Varying an antibody against a four helix bundle protein

The target is a four helix bundle protein, and the binder is an antibody Fv. The site spans helical surface and an adjoining loop, where charged side chains lie beside aromatic and aliphatic ones. All structures and outcomes here are computed, not measured, and real binding may differ.

Target sequence: MKSLMQDKSYAFAVRIVKLSKYLNENKEFVLSKQLLRSGTAVGALLREAEFAQSTADFISKQSIALKEANETIYWLDLLHDTDYLESKLFESIVADCKELVAMLISSIKKLKNKK

Starting Fv: VH: EVQLVESGGGLVQPGGSLRLSCAASGFTFSSFNMNWVRQAPGKGLEWVGEIYISSGIITTHYAESVKGRFTISRDDSKNSLYLQMNSLKTEDTAVYYCAREILIDLGYNIRDLGFDPWGQGTTVTVSS VL: DIVMTQTPLSLSVTPGQPASISCKSSQSIKTLGGRSKLNWVLQKPGQSPQRLIYEASTRASGVPDRFSGSGSGTDFTLKISRVEAEDVGVYYCMQGIDLETFGQGTKLEIK

Structure prediction before any mutation:
């Protein structure tokens, strides 16, 4: 029942939790909460999609996960542009999220083409 | 043994093009960030640019002095790094080094252990 | 752009005596976690550059303990407690927080 996308979104969620803790240790408490919520929601929605009641419901859950992944990129961009994330760290984390975005776009396209 | 060997240097006229290669061995090339650094005759080291891959995403950055004229690429199947130099100027005359950047990714932080190793260098001369 | 400024640019030292090289950055190169992304690189005559110190104070493998780095944020120092003949060359500092930038280099010579 696990897919590659579920595995990668969970690994990403673990990374986001660790990053949120690191930001808190360095007295960033506000943006880290936004990042934590959106970054962990991707994997959570993909787990919900396992029990989707229809193809349309499955596409809807993946579309919401895609929106959460895109929002996560926004928080990462903002944290980087305000000097909370150094460039190498930012580029590594955002690449993980962009990979999820690409996988979700591809999956949704395939599902919509099948109907 | 971890090694980097540059090649492709030579004499070229201003406005010309040249492609440098850097052959890597002794490590998993695809796992590392790679850099080009140059040294003009009698001068100090100048960073030229970097290339890395993270989660299938290729990223390059360049020094302002070469942006738009130089392109860094890599072929992980051949363990090779490349520098395509176009619109060459006399001030591009230098020894060109490739260097591996050692990063330790802790997930929530990245440690940078600097450049190791460096190649032996290849000489580019841009003159009429 | 982060500018790295080394002083002195040239240094002549009697063998066995200490040497000290300063490197200053135009802005902080410290990460959020407090580590400074400052490297020291040595280029011996006729050779390629080689890694000496990373993260301001950590010696690379094989580097003798007479070399030490210190400093944080914007002000950094490389010290050689007892200069030996094989220490001649040009020493560069390099920041790695925002792209990479080298200092001008400090040439170390033996008197």
């Amino acid at each position: 029942m696990k897919s590659l996308m579920q595995d990668k979104s969970y690994a990403f969620a673990v990374r986001i939790v660790k990053l949120s803790k690191y930001l808190n240790e360095n007295k960033e408490f506000v943006l880290s909460k936004q990042l934590l919520r959106s970054g962990t929601a991707v994997g959570a929605l993909l787990r919900e999609a396992e029990f989707a009641q229809s193809t349309a419901d499955f596409i809807s859950k993946q579309s919401i996960a895609l929106k959460e992944a895109n929002e996560t990129i926004y928080w990462l961009d903002l944290l980087h542009d305000t000097d909370y994330l150094e460039s190498k760290l930012f580029e590594s984390i955002v690449a993980d999220c962009k990979e999820l975005v690409a996988m979700l776009i591809s999956s949704i396209k395939k599902l919509k083409n099948k109907k | 043994e971890v090694q980097l060997v540059e090649s492709g240097g030579g004499l070229v006229q201003p406005g010309g093009s040249l492609r440098l290669s850097c052959a890597a061995s002794g490590f998993t090339f695809s796992s590392f960030n790679m850099n080009w650094v140059r040294q003009a005759p009698g001068k100090g080291l100048e960073w030229v640019g970097e290339i890395y891959i993270s989660s299938g995403i290729i990223t390059t950055h360049y020094a302002e002095s070469v942006k738009g004229r130089f392109t860094i690429s890599r072929d992980d199947s051949k363990n090779s790094l490349y520098l395509q130099m176009n619109s060459l100027k006399t001030e591009d005359t230098a020894v060109y080094y490739c260097a591996r950047e050692i990063l330790i990714d802790l997930g929530y932080n990245i440690r940078d252990l600097g450049f190791d190793p460096w190649g032996q260098g290849t000489t580019v001369t841009v003159s009429s | 752009d982060i500018v790295m400024t080394q002083t002195p640019l040239s240094l002549s030292v009697t063998p066995g005596q200490p040497a000290s090289i300063s490197c200053k950055s135009s802005q902080s190169i410290k990460t959020l976690g407090g580590r400074s992304k400052l490297n020291w690189v040595l280029q011996k005559p006729g050779q390629s550059p080689q890694r000496l110190i990373y993260e301001a104070s950590t010696r690379a493998s094989g580097v003798p303990d007479r070399f030490s780095g210190s400093g944080s944020g914007t002000d950094f120092t490389l010290k050689i407690s007892r200069v030996e003949a094989e220490d001649v060359g040009v020493y560069y500092c390099m920041q790695g927080i925002d792209l990479e930038t080298f200092g001008q280099g400090t040439k170390l010579e033996i008197k």

Numbering runs sequentially along each chain. Each variant is made from, and compared with, the incumbent, the best design so far.

1. Gain, loss or no change from heavy-chain S54->Y with light-chain K37->R? Prediction: a large gain. In CDR-H2, S54 only grazes the target, whereas tyrosine lies against target E91 and S92. In CDR-L1, arginine keeps the salt bridge to target E86 and rests against both E86 and K88, despite sharing the latter's charge. Heavy-chain Y52 shifts from target E91 to K88, while light-chain G96 and I97 pick up K88 and E86 respectively. The larger side chains plausibly fill the interface better, though neither can be credited alone. Both are carried forward.

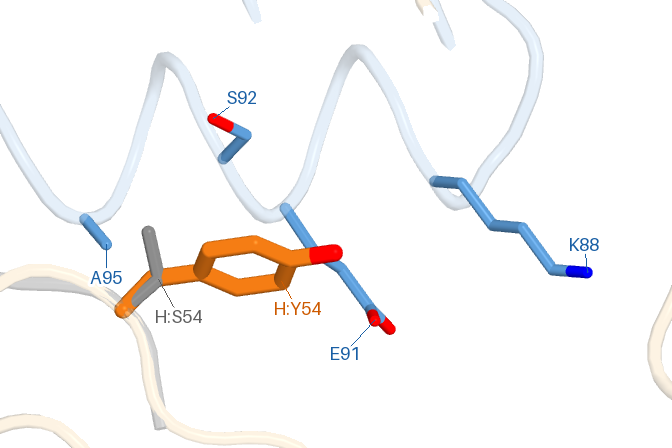
Heavy-chain S54->Y, with the old side chain gray, the new one orange, and target K88, E91, S92 and A95 blue. Dashes in these pictures mark polar contacts in a single prediction; only those that persist from model to model count as bonds in the text.

2. Would heavy-chain I110->L leave the antibody binding any differently from the incumbent? Prediction: yes, more weakly. Either side chain at this CDR-H3 position sits against target K88 and L89, so the contacts do not explain the loss. Isoleucine branches closer to the backbone than leucine, and that shape may fit better here. I110 stays.

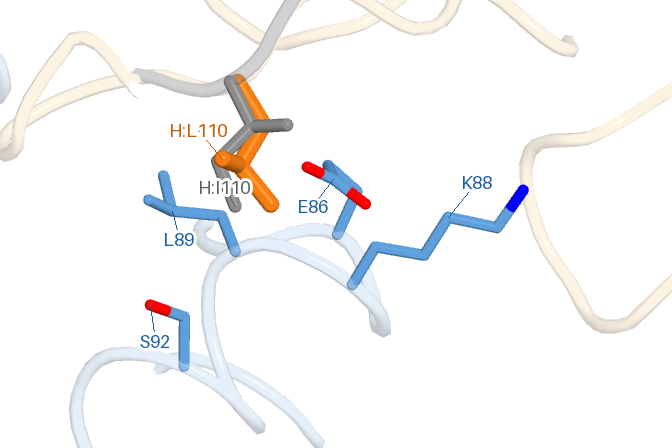
Heavy-chain I110->L, with target E86, K88, L89 and S92.

3. Could heavy-chain I57->V weaken the interaction? Prediction: unlikely; it should stay similar. In CDR-H2, isoleucine touches target A95 and K98, while valine, one carbon smaller, reaches only A95. The contact with K98 therefore seems to be worth little. The incumbent keeps I57.

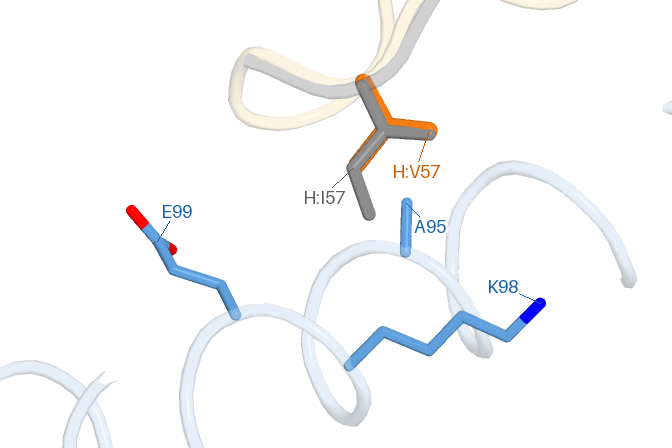
Heavy-chain I57->V, with target A95, K98 and E99.

4. Gain, loss or no change from heavy-chain N109->L? Prediction: a gain. This CDR-H3 asparagine touches target Y22 and hydrogen bonds to it. Leucine gives up the bond but stays against Y22, and neighbouring heavy-chain Y108 now reaches target L19, while heavy-chain I57 loses target K98. A nonpolar side chain probably suits this patch better than an amide, which must shed water to be buried. L109 joins the incumbent.

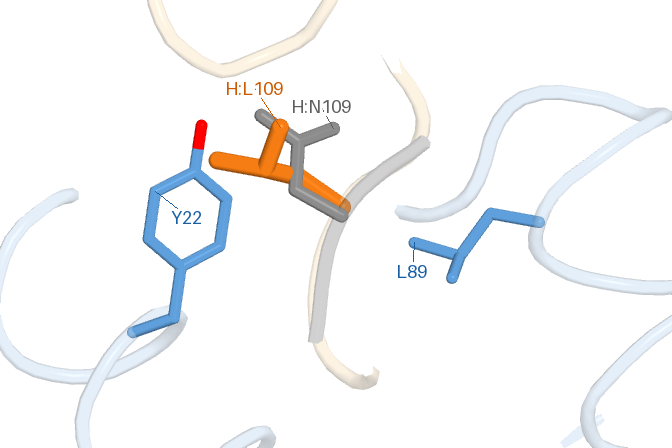
Heavy-chain N109->L, with target Y22 and L89.

5. Would heavy-chain L103->V and D112->I together make the antibody bind any differently? Prediction: yes, much more weakly. Both lie in CDR-H3. L103 only brushes target K88, and valine has no lasting contact. D112 forms a salt bridge with K88, which isoleucine can touch but cannot neutralize. Light-chain G96 also loses its backbone hydrogen bond to that lysine. Removing the acid is a plausible cause, even though heavy-chain E50 gains a bridge to K88, but the changes are not separated. Neither is kept.

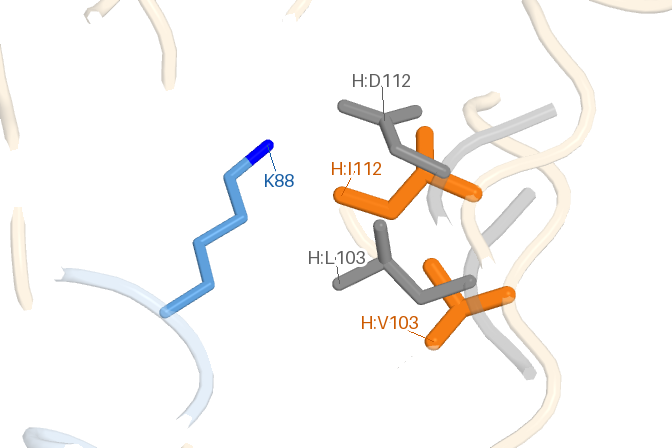
Heavy-chain D112->I and L103->V, with target K88.

6. Could light-chain I29->L and I97->F weaken the interaction? Prediction: yes, they likely weaken it greatly. Position 29, in CDR-L1, has no stable contact with the target either way. In CDR-L3, phenylalanine keeps the contact with target E86 and adds backbone hydrogen bonding with target S87. Heavy-chain Y108 loses target L19, but the contacts hardly explain so large a drop. Altered loop shape is one possibility. Both isoleucines stay.

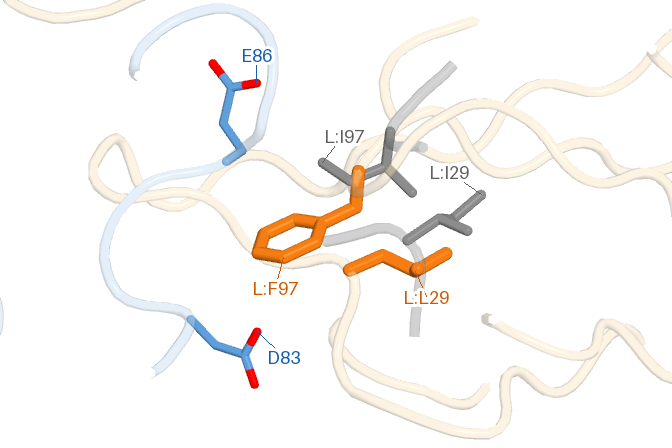
Light-chain I97->F and I29->L, with target D83 and E86.

7. Gain, loss or no change from light-chain G33->F and R37->Y? Prediction: a large loss. In CDR-L1, the glycine backbone hydrogen bonds to target Y22; phenylalanine instead leans on target Y22 and E25. Tyrosine at 37 loses the salt bridge to target E86 and finds no regular partner, and light-chain I97 also lets go of E86. The added aromatic bulk apparently cannot repay the lost polar interactions, though either change could dominate. The incumbent stands.

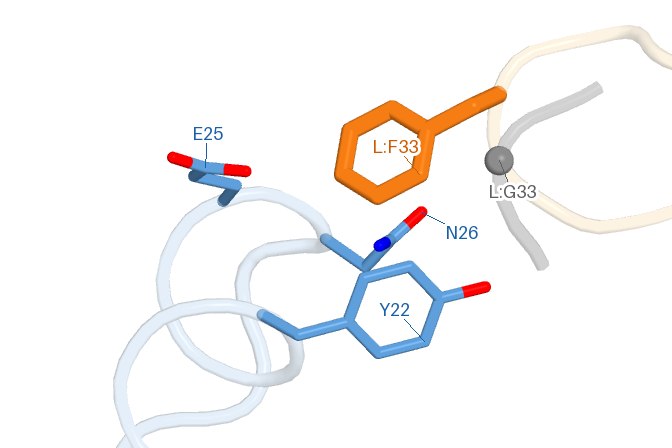
Light-chain G33->F, with target Y22, E25 and N26.

8. Would light-chain R37->K and E100->W leave the antibody binding any differently? Prediction: yes, far more weakly. Lysine at 37 still bridges to target E86 but fits less closely against it. In CDR-L3, E100 pairs its charge with target K88, whereas tryptophan scarcely reaches it. Heavy-chain Y52 and light-chain G96 lose their hydrogen bonds to K88 too, although heavy-chain E50 gains a salt bridge. Disruption around K88 is a likely cost, and losing the arginine may add to it. Neither change is kept.

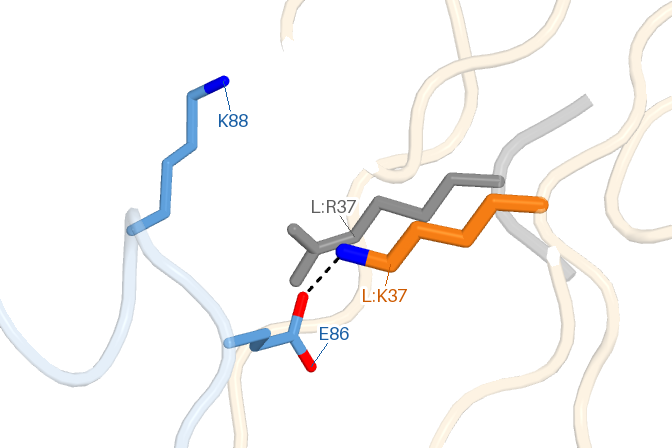
Light-chain R37->K, with target E86 and K88.

9. Could light-chain L32->N and G33->L weaken the interaction? Prediction: yes, they likely do. In CDR-L1, L32 rests against target Y22 and N26. Asparagine leaves N26 but hydrogen bonds to Y22 and to the backbone of target Y84. Leucine at 33 touches Y22 without glycine's backbone hydrogen bond. Phenylalanine loses the same bond in variant 7, suggesting that the loop benefits from glycine, although position 33 is never changed alone. L32 and G33 stay.

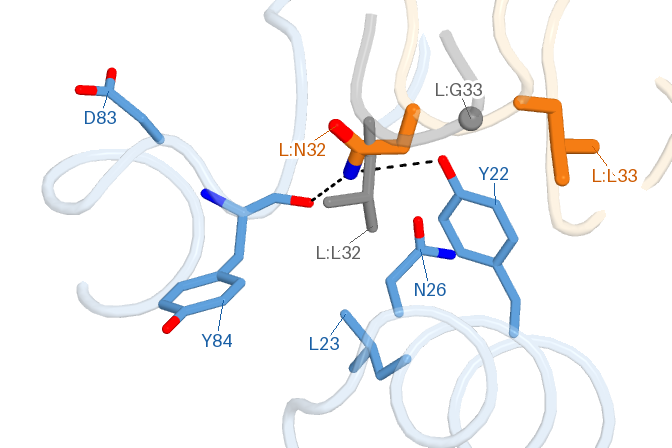
Light-chain L32->N and G33->L, with target Y22, L23, N26, D83 and Y84.

10. Gain, loss or no change from light-chain D98->H? Prediction: essentially no change. This CDR-L3 aspartate has no persistent contact with the target, while histidine hydrogen bonds to target S87. Such a bond may simply replace bonds to water and bring little net benefit. The incumbent keeps D98.

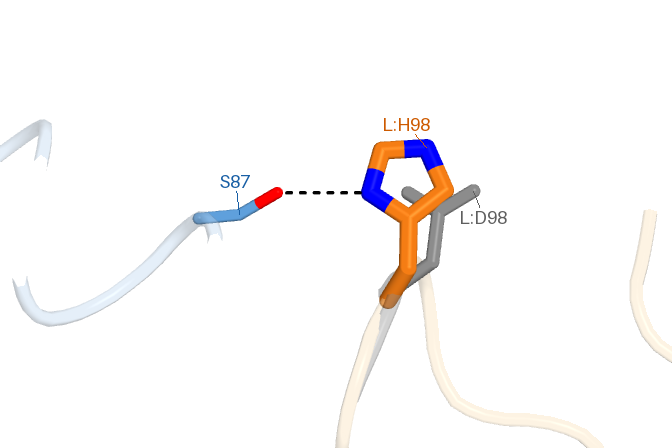
Light-chain D98->H, with target S87.

11. Would heavy-chain Y52->R and T59->I make the antibody bind any differently? Prediction: yes, more strongly. In CDR-H2, arginine trades tyrosine's hydrogen bond to target K88 for one to S87 and a salt bridge to E91, while staying against the like-charged K88. Isoleucine settles against target E91, which threonine only skims. Heavy-chain Y54 adds a hydrogen bond to E91 and contact with target A95, though some contacts elsewhere lapse. Fuller engagement of E91 plausibly outweighs the repulsion. The pair shares the credit and enters the incumbent.

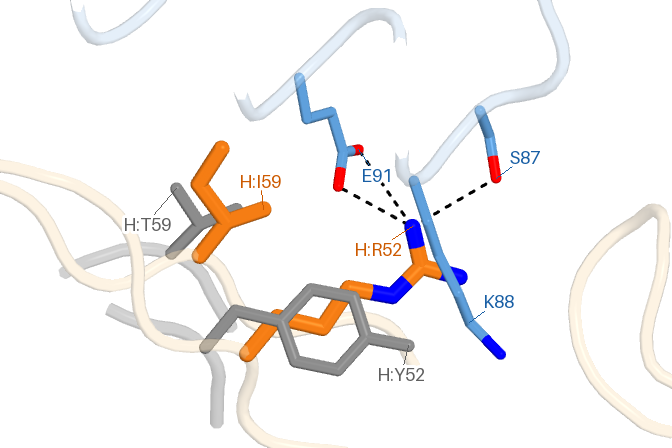
Heavy-chain Y52->R and T59->I, with target S87, K88 and E91.

12. Could heavy-chain I110->L weaken the interaction in this incumbent? Prediction: yes, it likely does. Leucine again meets target K88 and L89, as isoleucine does. Heavy-chain R52 loses its hydrogen bond to target S87 and heavy-chain L103 slips from K88, while light-chain G96 regains its backbone bond to K88. A loss in both backgrounds supports the inference that branching matters here. I110 is retained.

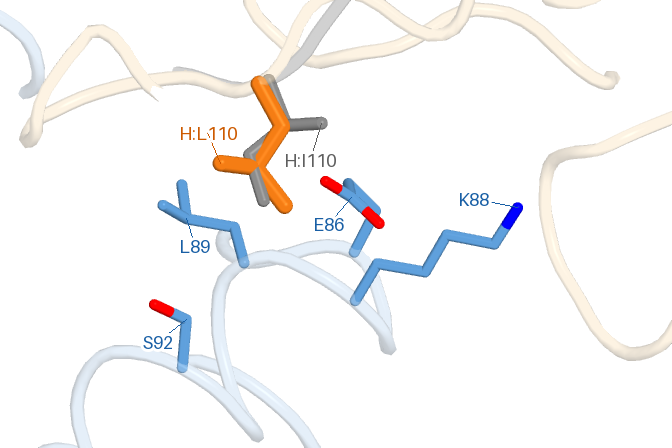
Heavy-chain I110->L, beside target E86, K88, L89 and S92.

13. Gain, loss or no change from heavy-chain L103->Y and D112->E? Prediction: a loss. L103 lies against target K88, but tyrosine makes no sustained contact. Glutamate at 112 preserves the salt bridge to K88, and heavy-chain R52 loses its bond to target S87. Keeping the charge is thus not enough in this pair: the missing leucine, the longer acid or both may be responsible. The incumbent is unchanged.

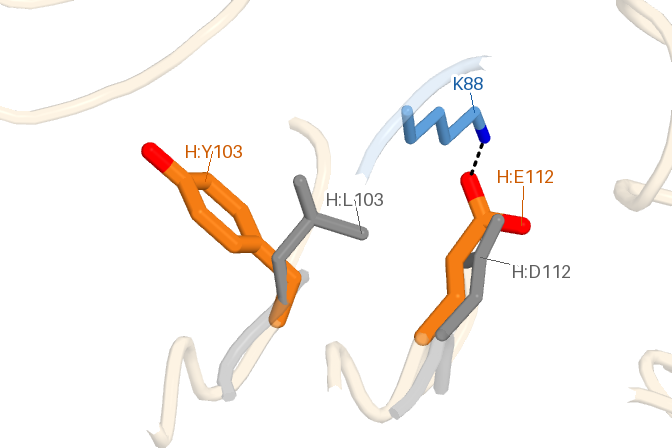
Heavy-chain D112->E and L103->Y, with target K88.

14. Would heavy-chain Y108->S and D112->W leave the antibody binding any differently? Prediction: yes, more weakly. In CDR-H3, Y108 spreads across target K18, L19 and Y22, whereas serine reaches only K18. Tryptophan at 112 touches target K88 but cannot form aspartate's salt bridge. Lost surface coverage and lost charge pairing are both plausible costs, and their shares are unknown. Neither change is kept.

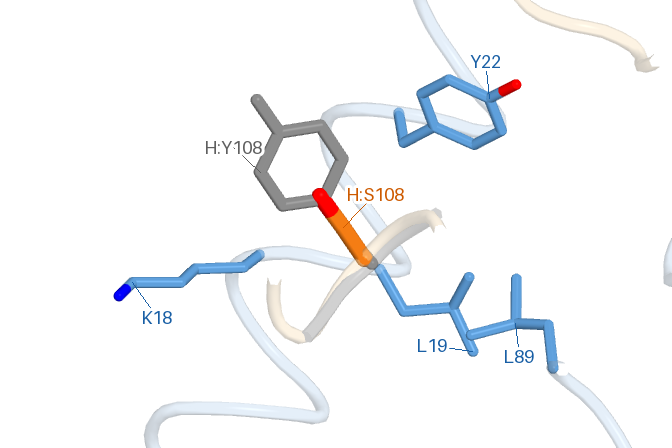
Heavy-chain Y108->S, with target K18, L19, Y22 and L89.

The best design of the series is variant 11, which carries heavy-chain Y52->R, S54->Y, T59->I and N109->L with light-chain K37->R. It is predicted to bind far better than the starting Fv, and its interface is modelled with confidence.

Final Fv: VH: EVQLVESGGGLVQPGGSLRLSCAASGFTFSSFNMNWVRQAPGKGLEWVGEIRIYSGIIITHYAESVKGRFTISRDDSKNSLYLQMNSLKTEDTAVYYCAREILIDLGYLIRDLGFDPWGQGTTVTVSS VL: DIVMTQTPLSLSVTPGQPASISCKSSQSIKTLGGRSRLNWVLQKPGQSPQRLIYEASTRASGVPDRFSGSGSGTDFTLKISRVEAEDVGVYYCMQGIDLETFGQGTKLEIK

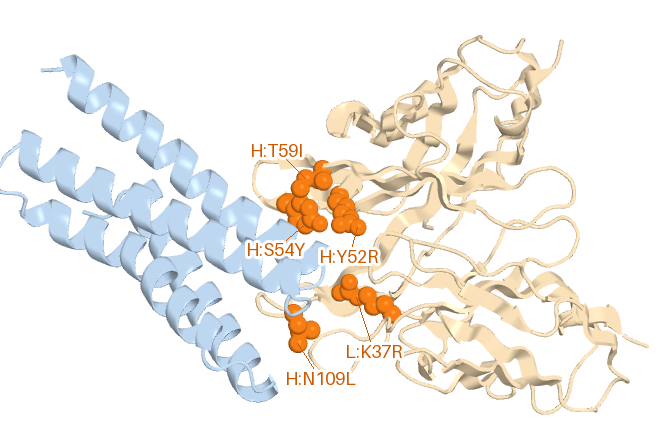
The whole final complex, with the target pale blue, the binder pale orange, and side chains that differ from the start as orange spheres.

So what does this target want from a binder? Around target K88, the predictions favor acids, at heavy-chain E101 and D112 and light-chain E100, flanked by aliphatic heavy-chain L103 and I110. For the target's own acids they favor arginines, light-chain R37 at E86 and heavy-chain R52 at E91, with aromatic Y54 and aliphatic I59 of the heavy chain also covering E91. Around target Y22 they favor a largely nonpolar surface of heavy-chain Y108 and L109 and light-chain L32, plus the backbone of light-chain G33.

Of these preferences, only heavy-chain L109 and I110 are isolated by single changes; the rest are inferred from paired changes or contacts. Heavy-chain position 57 tolerates valine, and light-chain position 98 tolerates histidine. The predictions argue against swapping salt bridges for uncharged bulk, enlarging light-chain G33, shrinking heavy-chain Y108, or replacing light-chain I29 and I97 together. They also caution against assuming that leucine can stand in for isoleucine, or that another hydrogen bond must help.